Engineer: The target is a glycosyltransferase subfamily 4-like N-terminal domain-containing protein from Chromatiales.

Target sequence: MRKTDLAIGHINLAKSFDRTSESFVSLVEGLQEKGVAQHVLVRNATLAKKLDAMDDIAVGPVVRSAVMAYCLMPQLDIVHIHDMAAGQAGLLLALTRSIPFVLTHRGDFEGGTGALAQAIYRRASRIICCDDSEVSILRHLEPTLRIEIIPDIERSGAADAHLRVYQNSQRMPTAGSSGIQ

Starting nanobody, numbered sequentially: QVQLVESGGGSVQAGGSLRLSCAASGQTNSSSMLGWFRQAPGKEREGVAALFRFIGLIYYADSVKGRFTVSLDNAKNTVYLQMNSLKPEDTALYYCAAVNPGPGGSPGRLNKIYWGQGTQVTVSA

The predicted pose of the binder on its target:
Amino acid sequence: MRKTDLAIGHINLAKSFDRTSESFVSLVEGLQEKGVAQHVLVRNATLAKKLDAMDDIAVGPVVRSAVMAYCLMPQLDIVHIHDMAAGQAGLLLALTRSIPFVLTHRGDFEGGTGALAQAIYRRASRIICCDDSEVSILRHLEPTLRIEIIPDIERSGAADAHLRVYQNSQRMPTAGSSGIQ
Amino acid sequence: QVQLVESGGGSVQAGGSLRLSCAASGQTNSSSMLGWFRQAPGKEREGVAALFRFIGLIYYADSVKGRFTVSLDNAKNTVYLQMNSLKPEDTALYYCAAVNPGPGGSPGRLNKIYWGQGTQVTVSA
């Protein structure tokens, strides 16, 4: 019995099953192989079926909106937001339930680039990019962002890199008791 | 306990308007969200518009922005959805929902979600 298991939520509101969906599945598989507890909410029904076939992954009902994902996400250590359409769910979870989130940036600012987008990026504990091509644009949006680069690499290495990001995002139950003799 | 009763649904031609009402009763002071969701036949329930009372945010789905307006009458505990410029793709069963946060610090604990029974909106071409 391991007493240090991390519990992760994923929200992925991509409409189509494409190569980013395959990368997402590979990440979930890699984290599962490392014993990470995962609760997944996705929009694409094909993606949901693929994930539901995997052992030990809690796949929720298909969701089409950030607000429905917010309603259905259980209390977890951290939530990973996989697209900007899901960004409002991350913001709402952080503001109303104190669940930190990390956000993967894929280049397009779906859902706008105004004050809401700035609030979402500012509140994310970390922003994950696959390379440095968008870093300068992101810093213009919000100069204080904590940006992590995780290249598209083999499954186990990608999972390890994500685990380090999740752990560094300051939502571990033991973090608040430092400084006791 | 929150009880929600929707009204105002009906049939209308494309381009028309409808106003939905949702009377909320019970322990509504604890509800962090009051809002509207919809479900078309064979599709998943989706969020349409929602008020997040304690943080002052209003959510609209991209498909309804500029056409729909959600509002709250605190005196009547009633949430409204004004739907203008209706399109056939707006045809759905519309639900009022309230969300009360679950207890803090309990991993795996879900929000408590209260649903009305729904009111049908049908938009013909």

Analyst: All structures and binding effects here are a model's predictions, not measurements.

Engineer: What happens with Ser106 to Val and Asn111 to Val, in the binder's CDR3?

Analyst: Predicted affinity is essentially unchanged, so the baseline stays. Ser106 only grazes the target's Gln75, and valine finds no stable contact. Val111 still rests against target Arg97 but loses asparagine's hydrogen bonds to the backbone of Tyr70 and Cys71. Binder Glu44 and Val99 also lose packing. The contacts don't explain why this costs so little.

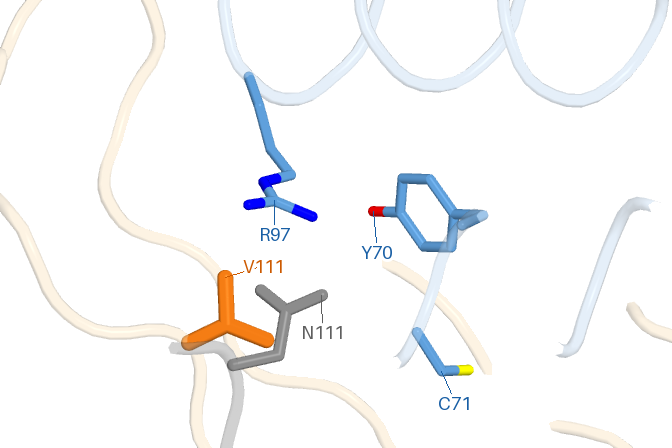
Asn111 to Val, with the old side chain gray, the new one orange, and target Tyr70, Cys71 and Arg97 blue. Throughout, dashed lines are the polar contacts of just the one model drawn; some don't hold up in repeat predictions, and the text doesn't count them.

Engineer: And Gly108 to Arg, in the same loop?

Analyst: Predicted affinity decreases, and we keep the baseline. Gly108 forms a backbone-to-backbone hydrogen bond with target Gln75, whereas the arginine candidate has no reliable placement. A long side chain may disrupt that close approach.

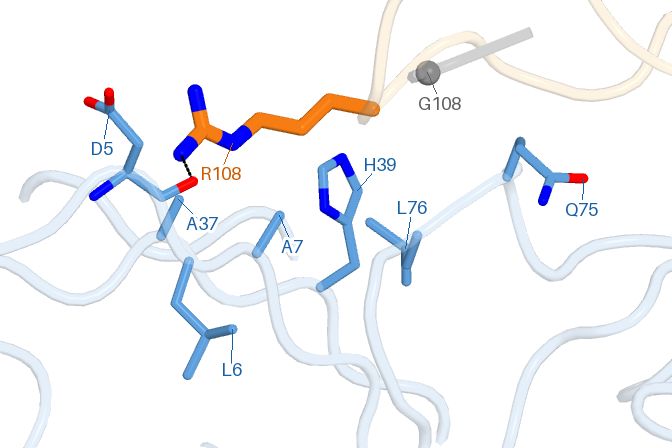
Gly108 to Arg, with target residues including Ala7, Gln75 and Leu76.

Engineer: Suppose Gly108 to Arg comes with Phe52 to Val in CDR2?

Analyst: Predicted affinity holds about level, and neither substitution is kept. The binder shifts, and Arg108 forms a salt bridge with target Asp77. Phe52 lies against target Val67, Tyr70 and Leu92, while the smaller valine meets Tyr70 and Cys71. Binder Ile55 and Tyr59 gain contacts, but the framework loses some. The new position may be what accommodates arginine.

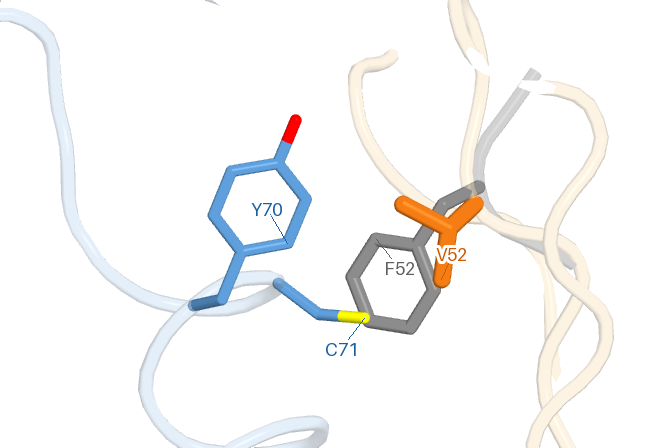
Phe52 to Val near target Tyr70 and Cys71, with the old binder overlaid on the new pose.

Engineer: What about Asn111 to Leu with Ile113 to Arg?

Analyst: This candidate is far less likely to bind, by the model, and is dropped. Both original CDR3 residues meet target Cys71, one by hydrogen bonding and one by packing. Leucine's side chain cannot hydrogen-bond, and arginine brings charge to a nonpolar contact. With no dependable pose, I can't apportion the loss.

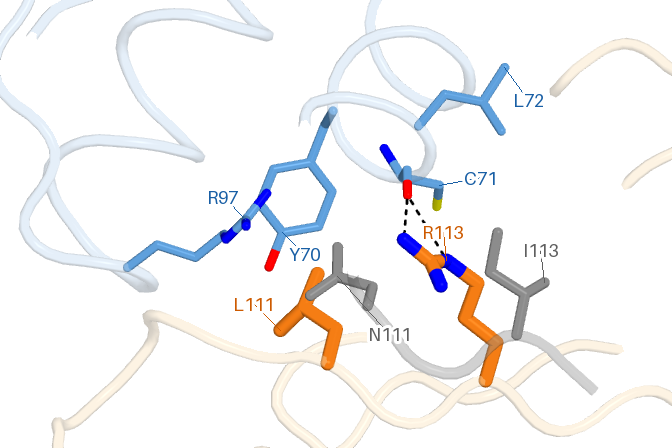
Asn111 to Leu and Ile113 to Arg, with target Tyr70, Cys71, Leu72 and Arg97.

Engineer: How do Tyr59 to Asp and Leu110 to Ile fare?

Analyst: They are predicted to diminish binding sharply, leaving the baseline in place. Tyr59, in CDR2, sits against target Val67 and Gln88, and Leu110, in CDR3, against Pro74. One substitution replaces a ring with a small acid, and the other moves a branch toward the backbone. The resulting pose is uncertain, and either could be responsible.

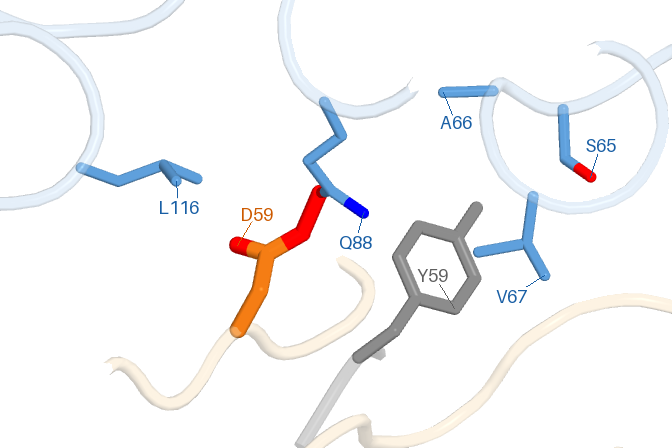
Tyr59 to Asp, with target residues including Val67 and Gln88.

Engineer: And Phe52 to Ala with Tyr59 to Glu?

Analyst: Predicted affinity decreases, so we pass over it. The pair removes both CDR2 rings covering target Val67, and the model cannot place the binder confidently. Lost hydrophobic packing is a plausible cause.

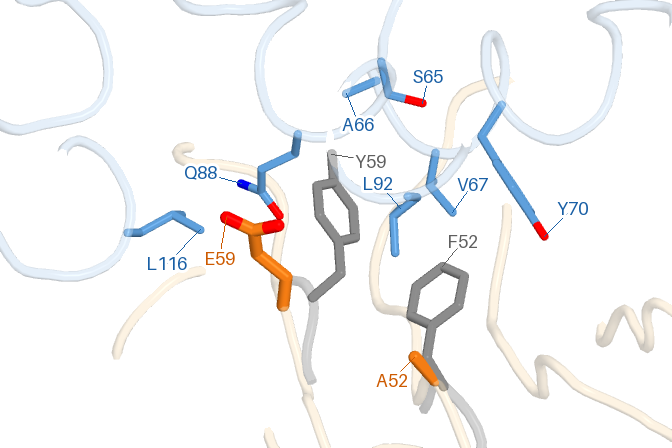
Phe52 to Ala and Tyr59 to Glu, overlaid on the earlier pose near target Val67, Tyr70, Gln88 and Leu92.

Engineer: What does Tyr59 to Asp do alone?

Analyst: Predicted affinity decreases steeply, and the baseline stands. No convincing pose emerges, so this substitution could account for the earlier loss with Ile110. Aspartate probably cannot replace the ring's broad contact with target Val67 and Gln88, and burying its charge would be costly.

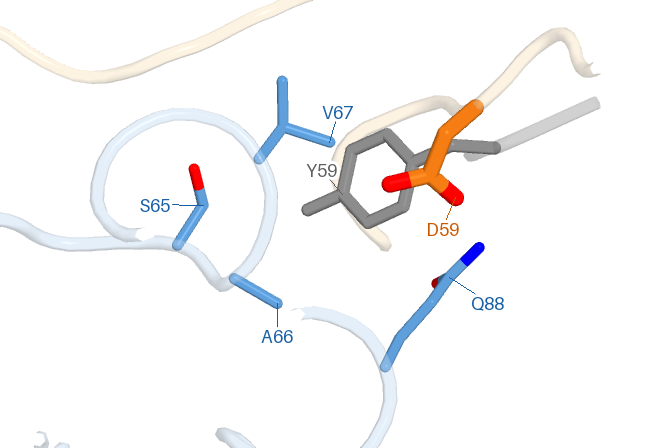
Tyr59 to Asp, with target Ser65, Ala66, Val67 and Gln88.

Engineer: How about Arg109 to Gly in CDR3?

Analyst: It is predicted to boost binding and becomes the baseline. Arg109 bonds to target Gln75 through its backbone. Glycine preserves that bond and adds a backbone hydrogen bond to target Arg97. Its flexibility may let the loop settle closer, and removing a positive charge near Arg97 could also help.

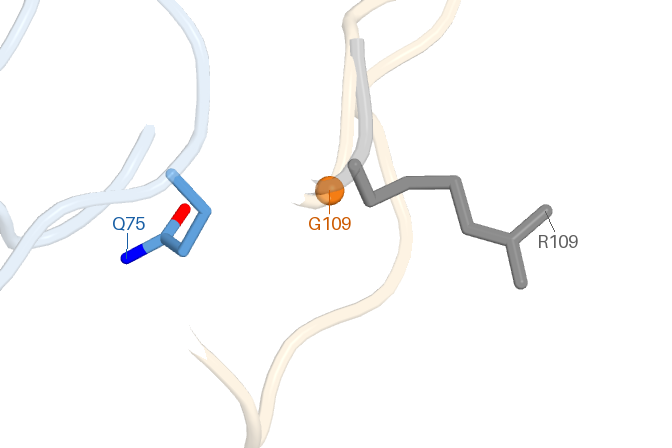
Arg109 to Gly, with target Gln75.

Engineer: On that baseline, what about Pro107 to Thr and Ile113 to Leu?

Analyst: By the model, the candidate is much less likely to bind, and we discard it. Pro107 merely brushes target Gln75, though its ring may shape CDR3, while Ile113 rests on Cys71. The new pose is too uncertain to show which change matters.

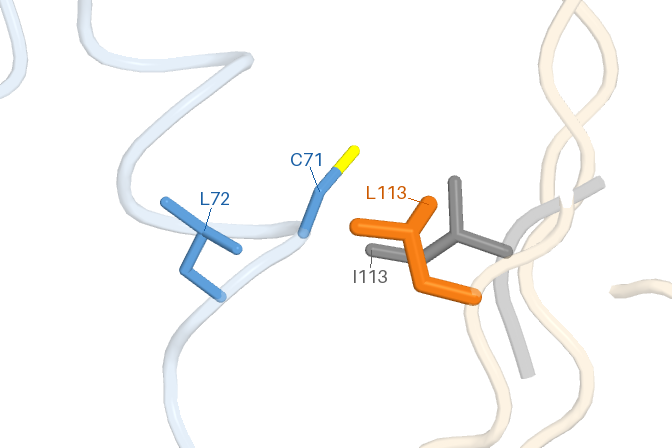
Ile113 to Leu, with target Cys71 and Leu72.

Engineer: And Ile113 to Leu by itself?

Analyst: Predicted affinity decreases greatly even without Thr107, so isoleucine stays. The model finds no trustworthy pose. Since leucine is equally large and nonpolar, the contact with target Cys71, or the loop's shape, may depend on isoleucine's branching.

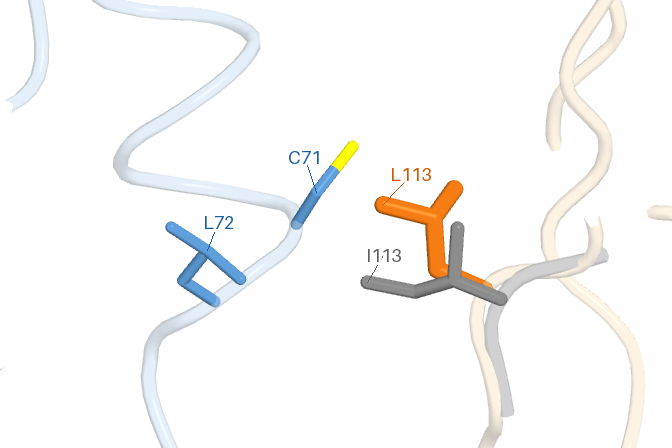
Ile113 to Leu, overlaid on the earlier pose beside target Cys71 and Leu72.

Engineer: What does Gly108 to Arg do with Gly109 beside it?

Analyst: It is predicted to diminish binding severely and is not kept. Glycine's backbone bond to target Gln75 gives way to an unresolved pose. The neighboring glycine evidently doesn't make room for arginine.

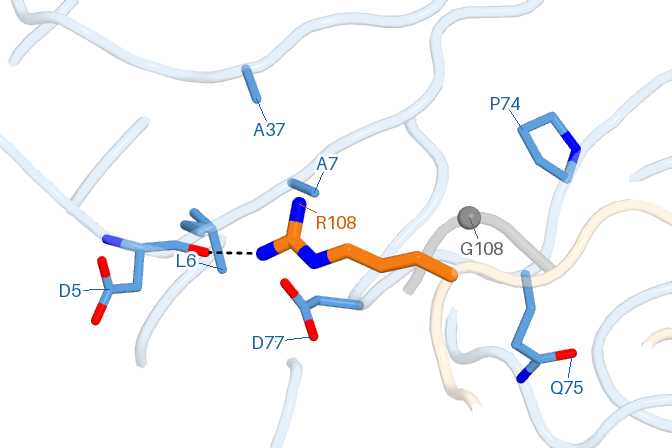
Gly108 to Arg, with target residues including Pro74, Gln75 and Asp77.

Engineer: And Leu57 to Phe, in CDR2, together with Gly108 to Arg?

Analyst: Predicted affinity decreases heavily, so the baseline holds. Leu57 only skims target Leu92 and Leu95, and the phenylalanine cannot be reliably located. Arg108 alone gives a similar predicted loss, so this says little about position 57.

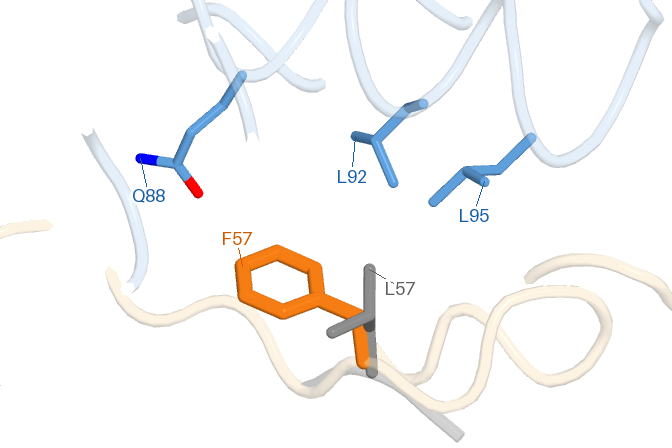
Leu57 to Phe, overlaid on the earlier pose near target Gln88, Leu92 and Leu95.

Engineer: What about Asn111 to Val on its own?

Analyst: The candidate is far less likely to bind, by the model, and Asn111 remains. Valine touches target Arg97 but gives up the hydrogen bond to Cys71's backbone. Binder Gly109 also loses its bond to Arg97, and Leu110 its contact with Pro74. Asparagine may position this loop, though the neutral result with Val106 and Arg109 suggests its importance depends on context.

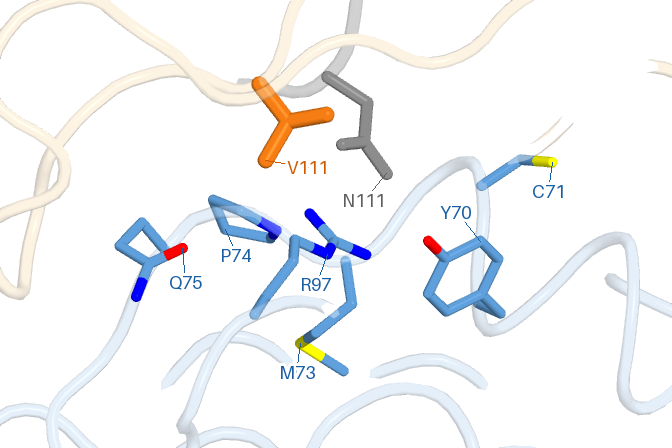
Asn111 to Val, with target residues including Cys71, Pro74 and Arg97.

Engineer: How does Gly108 to Arg fare with Leu110 to Pro?

Analyst: The pair is predicted to diminish binding substantially and is set aside. The original residues hold target Gln75 and Pro74, and no credible pose replaces that arrangement. Proline restricts the backbone, but Arg108 alone could explain the result.

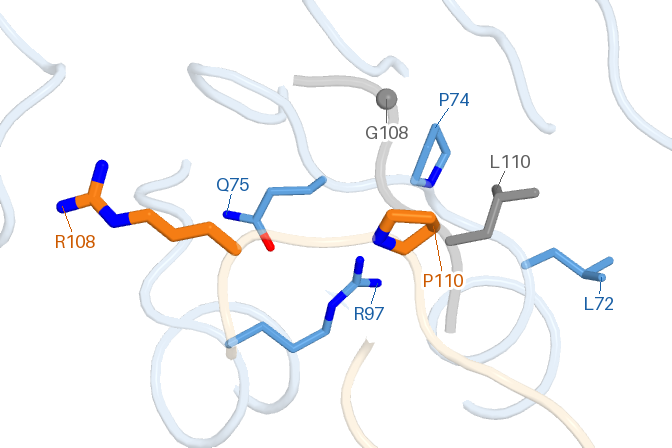
Gly108 to Arg and Leu110 to Pro, overlaid on the earlier pose near target Pro74, Gln75 and Arg97.

Engineer: And Asn111 to Gly?

Analyst: Predicted affinity decreases sharply, and the baseline is unchanged. Glycine has no amide side chain to offer target Cys71's backbone, and the binder's placement becomes uncertain. A third consecutive-region change toward glycine may also leave this stretch of CDR3 too flexible.

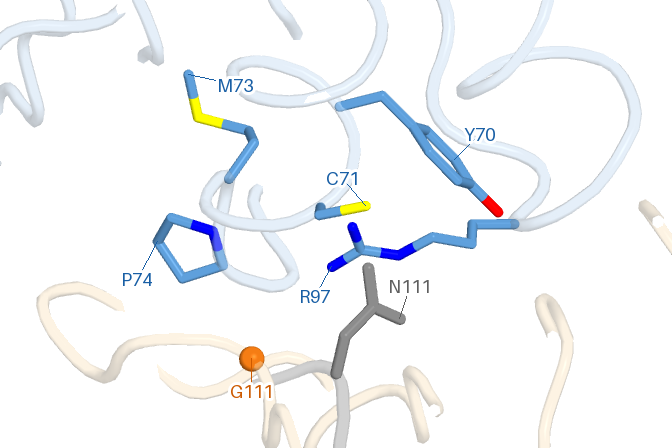
Asn111 to Gly, with target residues including Tyr70, Cys71 and Arg97.

Engineer: What happens with Leu57 to Phe and Gly102 to Leu?

Analyst: Predicted affinity increases, and both join the baseline. Where Leu57 makes only glancing contact, Phe57 packs against target Leu92 and Leu116, a hydrophobic surface suited to a larger ring. Position 102, in CDR3, has no lasting target contact before or after. That points toward Phe57, but neither substitution is isolated, and Leu102 might influence the loop's shape.

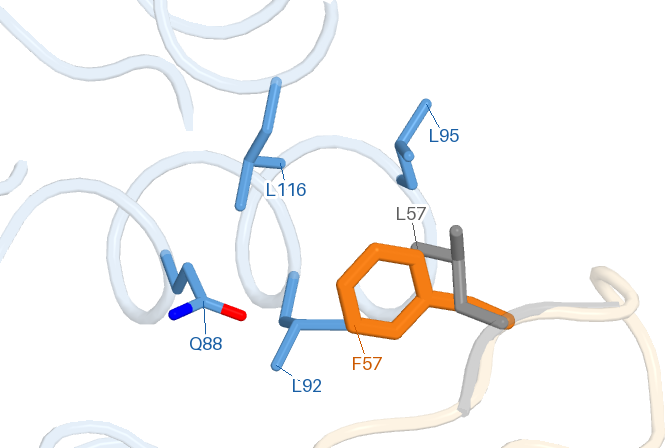
Leu57 to Phe, with target Gln88, Leu92, Leu95 and Leu116.

Engineer: And Gly108 to Arg on this baseline?

Analyst: By the model, it is much less likely to bind, so glycine stays. Arginine trades the backbone bond with target Gln75 for faint contacts with Ala7, Pro74, Gln75 and Leu76. Binder Val99 gains contact with Cys71, but Phe57 loses Leu116, suggesting the disturbance reaches CDR2.

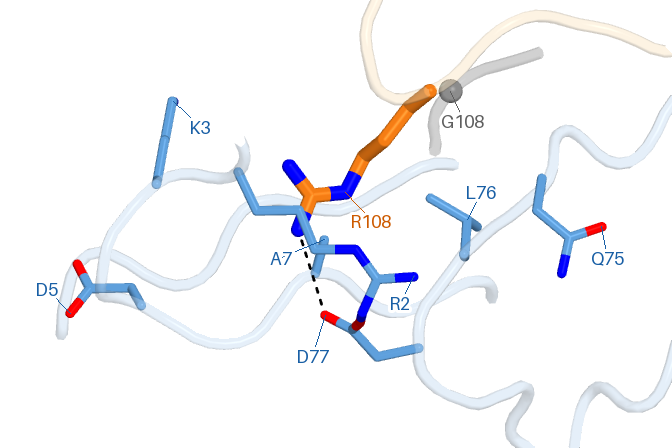
Gly108 to Arg, with target residues including Ala7, Gln75, Leu76 and Asp77.

Engineer: What about Asn111 to Trp?

Analyst: It is predicted to diminish binding markedly and is not adopted. Tryptophan still leans on target Arg97 but loses the bond to Cys71. The binder shifts, breaking the backbone bonds from Gly108 and Gly109 to Gln75, and from Gly109 to Arg97. The bulky ring probably displaces the loop.

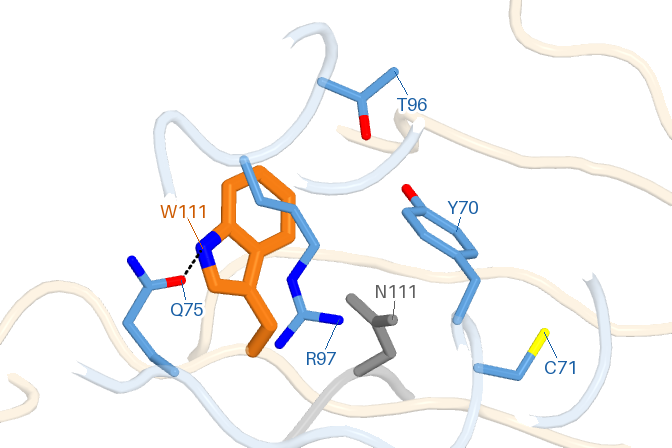
Asn111 to Trp, with target residues including Cys71, Gln75 and Arg97.

Engineer: Which design comes out best overall?

Analyst: The one with Leu57 to Phe, Gly102 to Leu and Arg109 to Gly. Its predicted affinity increases greatly over the start, with moderate confidence in the modelled interface.

Final sequence: QVQLVESGGGSVQAGGSLRLSCAASGQTNSSSMLGWFRQAPGKEREGVAALFRFIGFIYYADSVKGRFTVSLDNAKNTVYLQMNSLKPEDTALYYCAAVNPLPGGSPGGLNKIYWGQGTQVTVSA

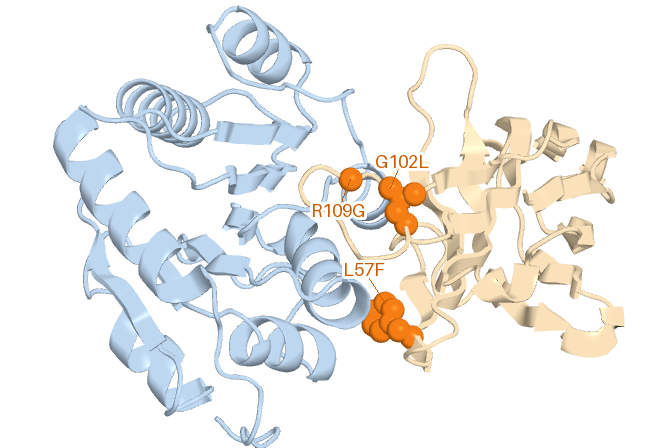
The final complex, with the target pale blue, the binder pale orange and the changed side chains as orange spheres.

Engineer: What does this target want from a binder?

Analyst: The predictions favor aromatic CDR2 residues against its helices: Phe52 on target Val67, Tyr70 and Leu92, Tyr59 on Val67 and Gln88, and probably Phe57 on Leu92 and Leu116. Binder Ile55 covers Leu95 and Thr96. Framework Phe37, Arg45 and Trp115 pack around target Met68, though they are never varied.

In CDR3, they favor glycines at 108 and 109, whose backbones bond to target Gln75, with Gly109 also reaching Arg97. Asn111 supplies a compact hydrogen-bonding side chain for Cys71's backbone, while Leu110 and Ile113 pack on Pro74 and Cys71.

They argue against an acid at 59, arginine at 108 in this pose, and giving up Asn111 once Gly109 is present. Even leucine in place of Ile113 is disfavored.